# Reading a nanobody interface on a DUF4258 protein

The starting design is a 122-residue nanobody that sits against a helix and neighboring strands of its target, a DUF4258 domain-containing protein from a Micrarchaeota archaeon. All structures here are computer models, and every effect on binding is predicted by scoring them, not measured.

Target sequence: MRLSKGELELVFSLHAVFRAEERGIDGRTLKAVVATGSFEKFGKNGLKIVKQTRDGRIVLVCRFLKPGLVKILTVEKAD

Starting nanobody: QVQLQESGGGLVQAGGSLRLSCAASGNIFRIEAMGWYRQAPGKEREFVASINRYGDADYADSVKGRFTISRDNAKNTVYLQMNSLKPEDTAVYYCAVLAKLPRGGPFEDLYWGQGTQVTVSS

Predicted starting complex, target first:
Amino acid sequence: MRLSKGELELVFSLHAVFRAEERGIDGRTLKAVVATGSFEKFGKNGLKIVKQTRDGRIVLVCRFLKPGLVKILTVEKAD
Amino acid sequence: QVQLQESGGGLVQAGGSLRLSCAASGNIFRIEAMGWYRQAPGKEREFVASINRYGDADYADSVKGRFTISRDNAKNTVYLQMNSLKPEDTAVYYCAVLAKLPRGGPFEDLYWGQGTQVTVSS
Repeated sequence: MRLSKGELELVFSLHAVFRAEERGIDGRTLKAVVATGSFEKFGKNGLKIVKQTRDGRIVLVCRFLKPGLVKILTVEKAD
Repeated sequence: QVQLQESGGGLVQAGGSLRLSCAASGNIFRIEAMGWYRQAPGKEREFVASINRYGDADYADSVKGRFTISRDNAKNTVYLQMNSLKPEDTAVYYCAVLAKLPRGGPFEDLYWGQGTQVTVSS
């Protein structure tokens, strides 16, 4: 799955899809998190996308592959 | 339906090597990613490695530098070269494929193989 936010492209890793499925997070929710979540840089190339939802706080843990391209490495959820 | 056939598992001494293969077949529109998970007795299934259709690979920290994932797009086949094997690598290894079917919904689905046993003796 590949999503866009402005000039940024985001691609989901296989593991991120696996984690989302384990947590009952569907593709519509992942799209909404990317569209409306808070973007928080960390470390050298790290990025977190955070969204509070009705079902919990969703965190996408990501890494920049290059300027304008982000890979989503895993999906976490806390209730 | 997607059918996954794993092969290449077996018994090997510590320090040895194995190469796993997984071929995907069926009525598939596009394979987005292929990869490997493993599960040891009494443990949860854990990520090992994956490769997307653009060739970008991901590895668990525990296998980086020892395992190499690759794919043959013409054969819809993913390979896992496992070198410098350790007893803690002992597990059932499952092929995982993220694919979109012609009749599927707007998103890719995750498909699993039946697993192949890898046993590393000390």

Residues are numbered sequentially along each chain, not by an antibody scheme. The binder's framework residues Tyr37, Phe47 and Trp112 cover the target helix at Leu14, His15 and Phe18. Of the three binding loops, CDR1 touches target Leu14, CDR2 reaches Arg2 and Lys71 on the target's strands, and CDR3 spans the helix and target Met1. Mutations are always in the binder, and the residues they contact belong to the target.

## The loops around Leu14 and Met1

The first mutant is Ala33Ile + Met34Ile + Asp56Glu + Glu108Ile. Ala33 rests on Leu14, Met34 grazes it, Asp56 brushes Leu65 and Lys71, and Glu108 hydrogen-bonds to the backbone of Met1. The mutant ranks far lower than the parent sequence, the best design so far, and has no reliable docking pose. Isoleucine may crowd Leu14, but no single mutation can be blamed.

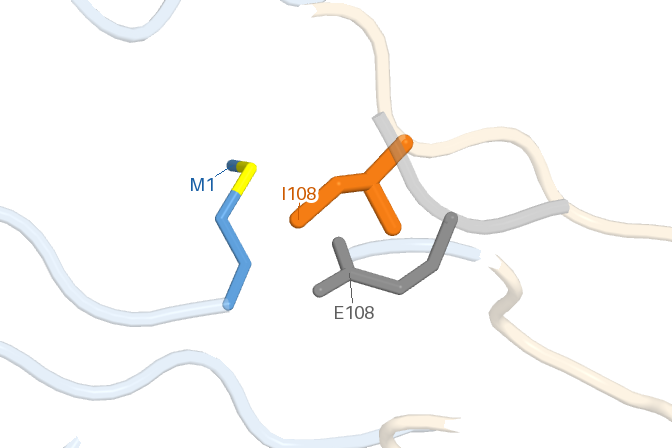
Glu108Ile beside target Met1, with the old side chain gray, the new one orange and target residues blue. Dashes in these pictures mark polar contacts in a single prediction; the text follows the consensus of the predictions, so the two can differ.

Ala33Thr + Asp56Gly + Asp58Tyr + Leu98Pro revisits positions 33 and 56, and also alters Asp58's salt bridge to Lys71 and Leu98's contact with Val17. It is predicted to weaken binding greatly, and its placement is uncertain. Tyrosine cannot replace the charge, and proline may distort CDR3.

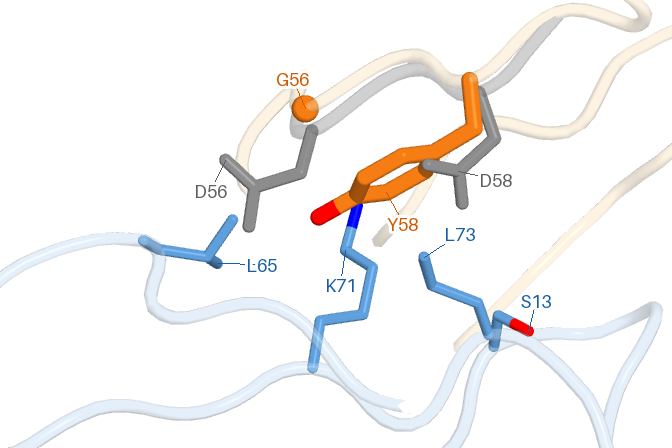
Asp58Tyr and Asp56Gly overlaid on the parent pose, near target Ser13, Leu65, Lys71 and Leu73.

In Tyr54Trp + Ala57Trp + Leu98Val + Phe107Ser, the original Tyr54 lies against Arg2, Ala57 skims Lys71, Leu98 meets Val17, and Phe107 covers Met1 and Gly27. This is a much poorer predicted binder, with no dependable pose. Shrinking the hydrophobic CDR3 side chains plausibly costs packing.

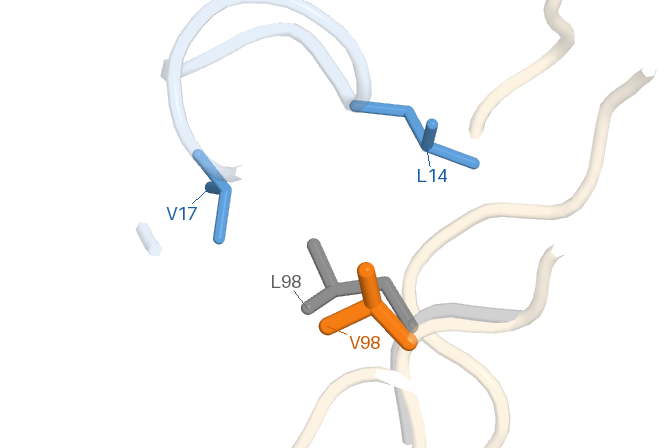
Leu98Val overlaid on the parent pose, by target Leu14 and Val17.

Ala57Leu + Pro102Ser + Arg103Pro + Glu108Asp changes the light touch on Lys71, two CDR3 residues without lasting contacts, and the hydrogen-bond partner of Met1. It ranks about level, so the parent sequence stays. Asp108 keeps the hydrogen bond and Leu57 still only skims Lys71, while binder Ala33 and Leu110 lose their packing against Leu14. The mutated positions seem fairly tolerant.

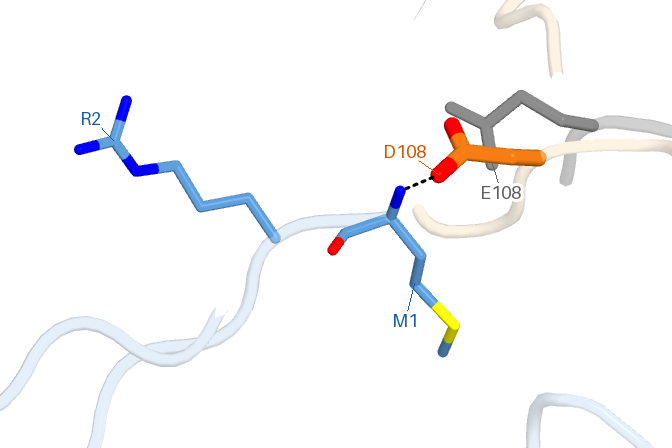
Glu108Asp with target Met1 and Arg2.

Next comes Glu32Arg + Gly35Tyr + Tyr54Asn + Asp56Asn. Glu32 just reaches Met1, Gly35 borders Leu14, Tyr54 leans on Arg2, and Asp56 lies near Lys71. The modelled interface deteriorates sharply and loses its defined pose. Tyrosine may not fit beside Leu14, and a more positive binder may suit this basic patch poorly.

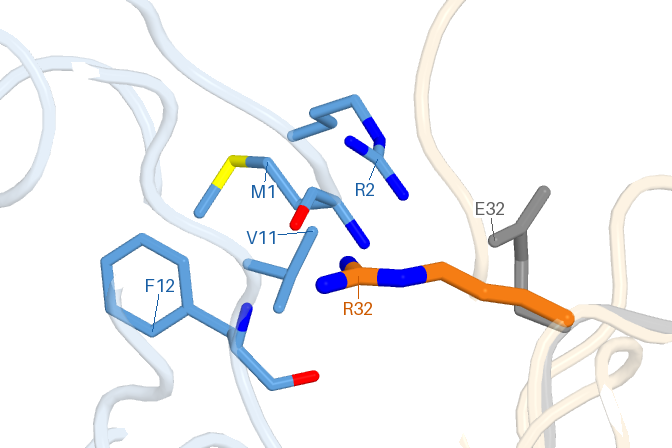
Glu32Arg overlaid on the parent pose, near target Met1, Arg2, Val11 and Phe12.

## Lys71 and the target's amino terminus

In Glu32Asn + Asn52Asp + Arg103Pro + Glu108Pro, both original glutamates touch Met1, Glu32 only faintly, while Asn52 and Arg103 have no steady partner. The mutant is predicted to strengthen binding and becomes the parent sequence. Asp52 forms a salt bridge with Lys71, and Pro108 rests on Met1 without the old hydrogen bond. The new charge pair is a likely contributor, though it is not tested alone.

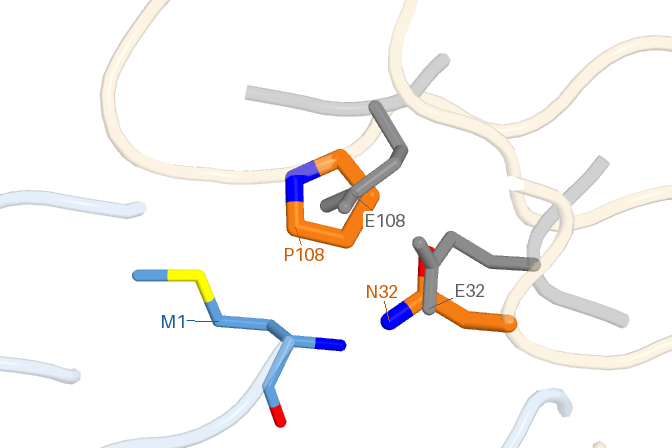
Glu108Pro and Glu32Asn around target Met1.

Asn32Leu + Ala33Thr + Arg53Ile + Asp58Glu replaces residues that respectively graze Met1, meet Leu14, sit near the like-charged Arg2 and pair with Lys71. It is far inferior by the score and cannot be placed reliably. Threonine may crowd Leu14, or the longer glutamate may misalign the salt bridge.

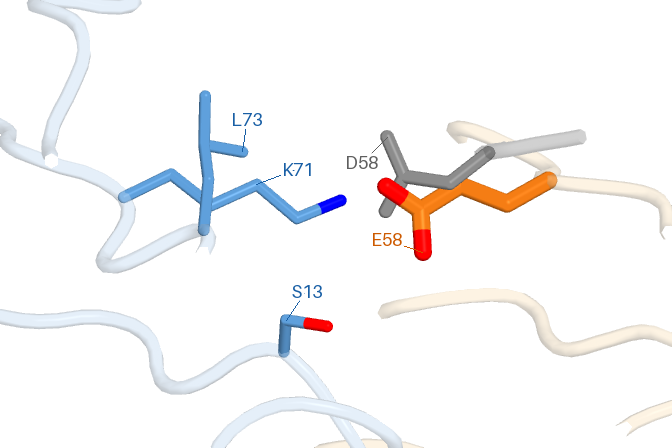
Asp58Glu with target Ser13, Lys71 and Leu73.

Gly35Gln + Asp56Leu + Pro106Ser + Pro108Gly follows. Gly35 borders Leu14, Asp56 now forms a salt bridge with Lys71, Pro106 has no stable contact, and Pro108 touches Met1. The mutant ranks far lower, with an unresolved pose. Crowding, lost charge and a floppier CDR3 are all possible causes.

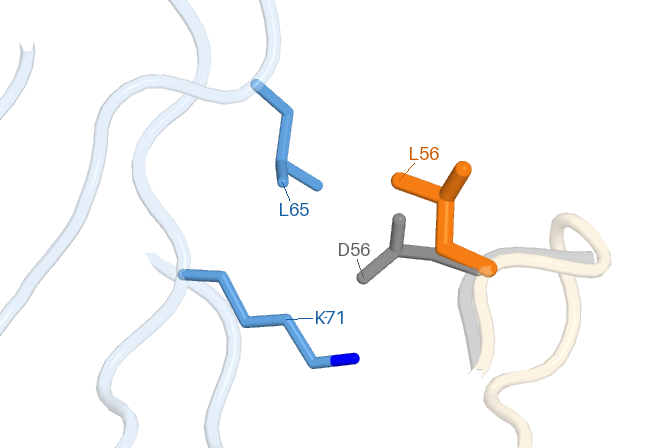
Asp56Leu overlaid on the parent pose, beside target Leu65 and Lys71.

## The helix face under CDR3

Asn32Leu + Asp56Trp + Phe107Ile + Leu110Asn alters the faint Met1 contact and a Lys71 salt bridge. It also replaces Phe107, now against Met1, Phe12, Gly27 and Leu30, and Leu110, against Leu14, Phe18 and Glu21. Predicted binding weakens greatly, and no trustworthy pose emerges. Among other possibilities, polar asparagine may cover the largely hydrophobic helix face badly.

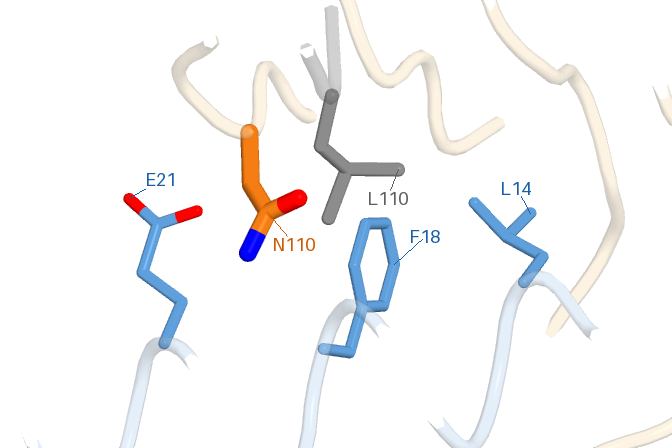
Leu110Asn facing target Leu14, Phe18 and Glu21.

Arg30Ser + Arg53Asn + Lys100Ile + Leu110Ile changes the same helix-facing leucine and three basic residues. Arg53 sits near Arg2, while Arg30 and Lys100 make no lasting contact. The modelled interface improves, and this becomes the parent sequence. Ile110 keeps leucine's partners and adds Val17. Elsewhere in the binder, Tyr54 gains contact with Leu69, Ala33 loses its packing on Leu14, and Asp109 approaches the like-charged Glu21. Broader helix coverage and less repulsion from Arg2 may both help.

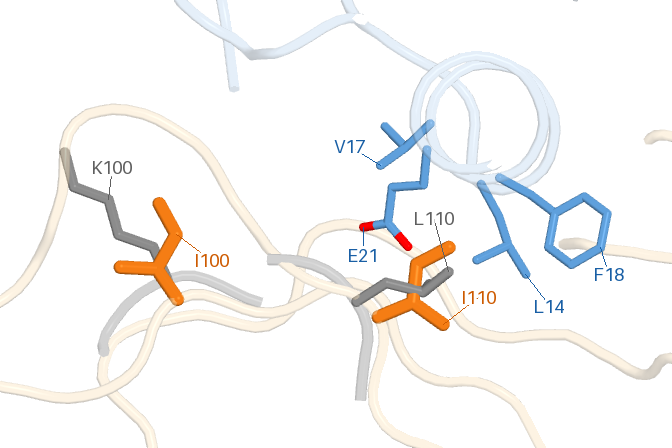
Leu110Ile and Lys100Ile with target Leu14, Val17, Phe18 and Glu21.

Ser50Met + Tyr54Trp + Pro108Ala + Ile110Tyr involves Ser50 against Leu14, Pro108 against Met1 and Ile110 on the helix. Tyr54 by now hydrogen-bonds to Arg2 and also lies against Val11 and Leu69. The result is a far poorer predicted binder with no settled orientation. The three enlarged side chains may overfill sites that are already snug.

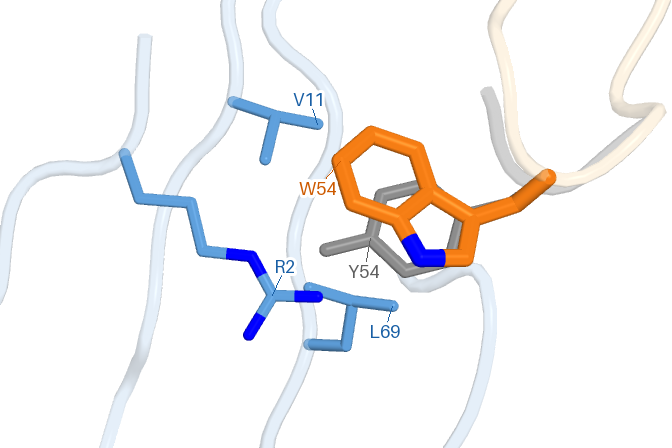
Tyr54Trp overlaid on the parent pose, among target Arg2, Val11 and Leu69.

## Leu14, Val17 and the basic strands

In Gly35Gln + Ser50Ala + Leu98Phe + Pro108Thr, the first three positions surround Leu14, with Leu98 also meeting Val17, and Pro108 touches Met1. The mutant ranks much lower and docks without confidence. There may be too little room around Leu14 for glutamine or an aromatic ring.

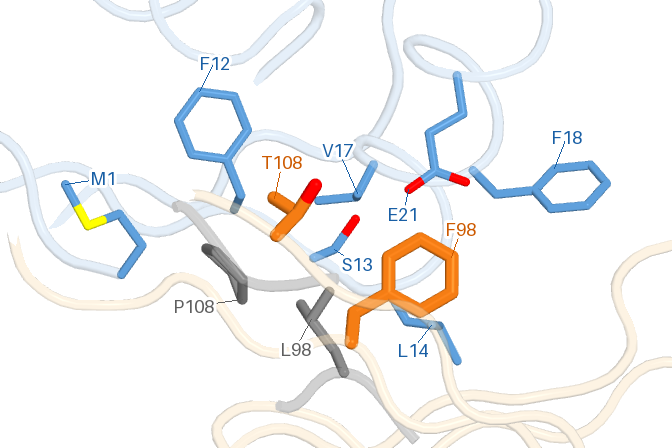
Leu98Phe and Pro108Thr overlaid on the parent pose, near target Met1, Leu14, Val17 and Phe18.

Gly35His + Asp56Leu + Leu98Phe + Ile110Val changes three helix-facing residues along with Asp56, which now pairs with Arg63 and Lys71 and rests on Leu65. The modelled interface deteriorates severely, leaving no clear pose. Lost salt bridges could compound a poor fit on the helix.

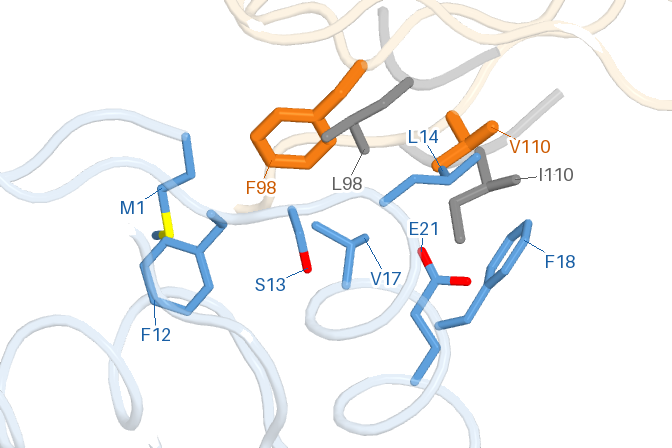
Leu98Phe and Ile110Val near target Leu14, Val17, Phe18 and Glu21.

Asn32Gly + Asp52Leu + Asp56Leu + Leu98Phe replaces the residue grazing Met1, two aspartates paired with Lys71, and the leucine on Leu14 and Val17. By the score it is far inferior, and its position is uncertain. Leucines cannot balance the target's positive charges, though Phe98 is again a suspect.

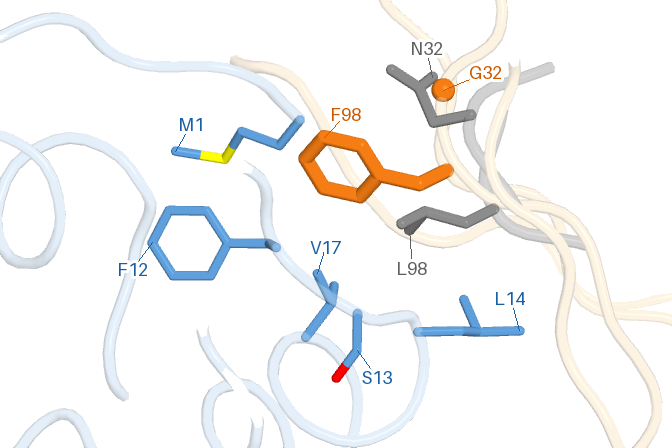
Leu98Phe and Asn32Gly near target Met1, Phe12, Leu14 and Val17.

Asn32Lys + Asn53Ser + Ala57Lys + Ile110Leu returns leucine to the helix face. In the parent sequence, Asn32 brushes Met1, Asn53 has no steady partner and Ala57 skims Arg63. The mutant is predicted to weaken binding, though it keeps a defined pose. Leu110 holds Leu14, Val17 and Phe18 but loses Glu21, and Lys32 drifts from Met1. Binder Tyr54 loses Leu69, while Ala33 regains Leu14. Since leucine reaches Val17 here and reached Glu21 earlier, neither contact requires isoleucine. The added lysines may instead be unfavorable near the basic strands.

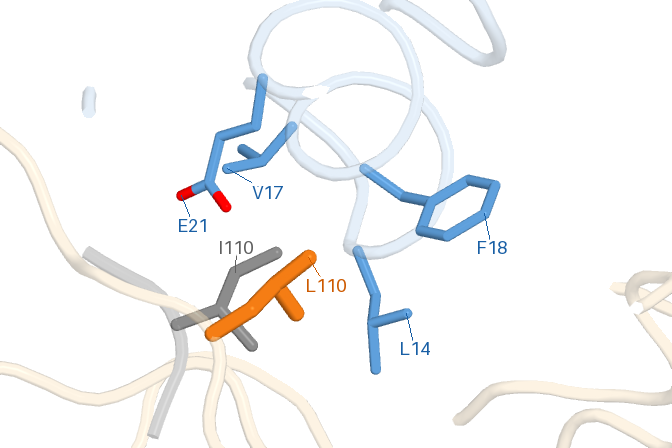
Ile110Leu against target Leu14, Val17, Phe18 and Glu21.

In Asp52Asn + Asp58Asn + Leu98Phe + Phe107Pro, both original aspartates pair with Lys71, and Asp58 also with Arg63. Leu98 lies on the helix, and Phe107 nestles among Met1, Phe12, Val17, Gly27 and Leu30. The mutant ranks far lower, without a credible pose. Neutral amides cannot form salt bridges, and proline probably cannot fill the ring's place.

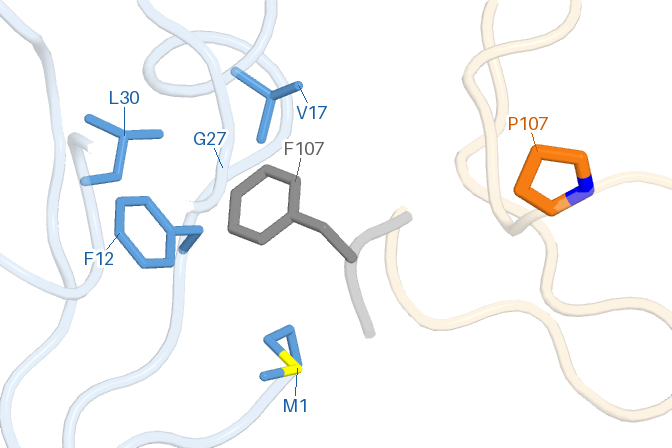
Phe107Pro overlaid on the parent pose, among target Met1, Phe12, Val17, Gly27 and Leu30.

## The whole interface

The best design carries Glu32Asn + Asn52Asp + Arg103Pro + Glu108Pro together with Arg30Ser + Arg53Asn + Lys100Ile + Leu110Ile. It ranks far higher than the start, and its interface is predicted with moderate confidence.

Best nanobody: QVQLQESGGGLVQAGGSLRLSCAASGNIFSINAMGWYRQAPGKEREFVASIDNYGDADYADSVKGRFTISRDNAKNTVYLQMNSLKPEDTAVYYCAVLAILPPGGPFPDIYWGQGTQVTVSS

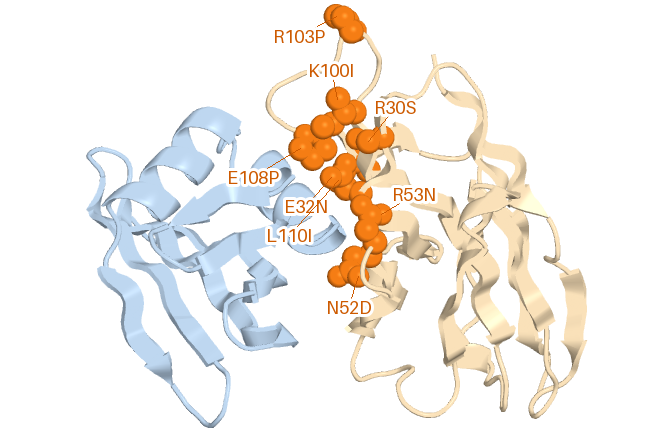
The whole final complex, with the target pale blue, the binder pale orange and side chains that differ from the start as orange spheres.

The predictions favor a close, mostly hydrophobic cover for the target helix. Binder Tyr37, Phe47 and Trp112 supply aromatic rings, Leu98 and Ile110 supply medium aliphatic side chains, and Phe107 fills the site beside target Phe12 and Leu30. Binder positions 33, 35, 50 and 96 stay small around Leu14.

On the strands, they favor aspartates at binder positions 52, 56 and 58, facing the target's Arg63 and Lys71 patch, with Tyr54 against Arg2. Position 108 can be proline, so its hydrogen bond appears dispensable.

They disfavor extra bulk around Leu14, including phenylalanine at 98, along with losing the ring at 107, neutralizing the CDR2 aspartates and adding positive charge near the strands. Because every mutant combines several mutations, these preferences are inferred from recurring patterns.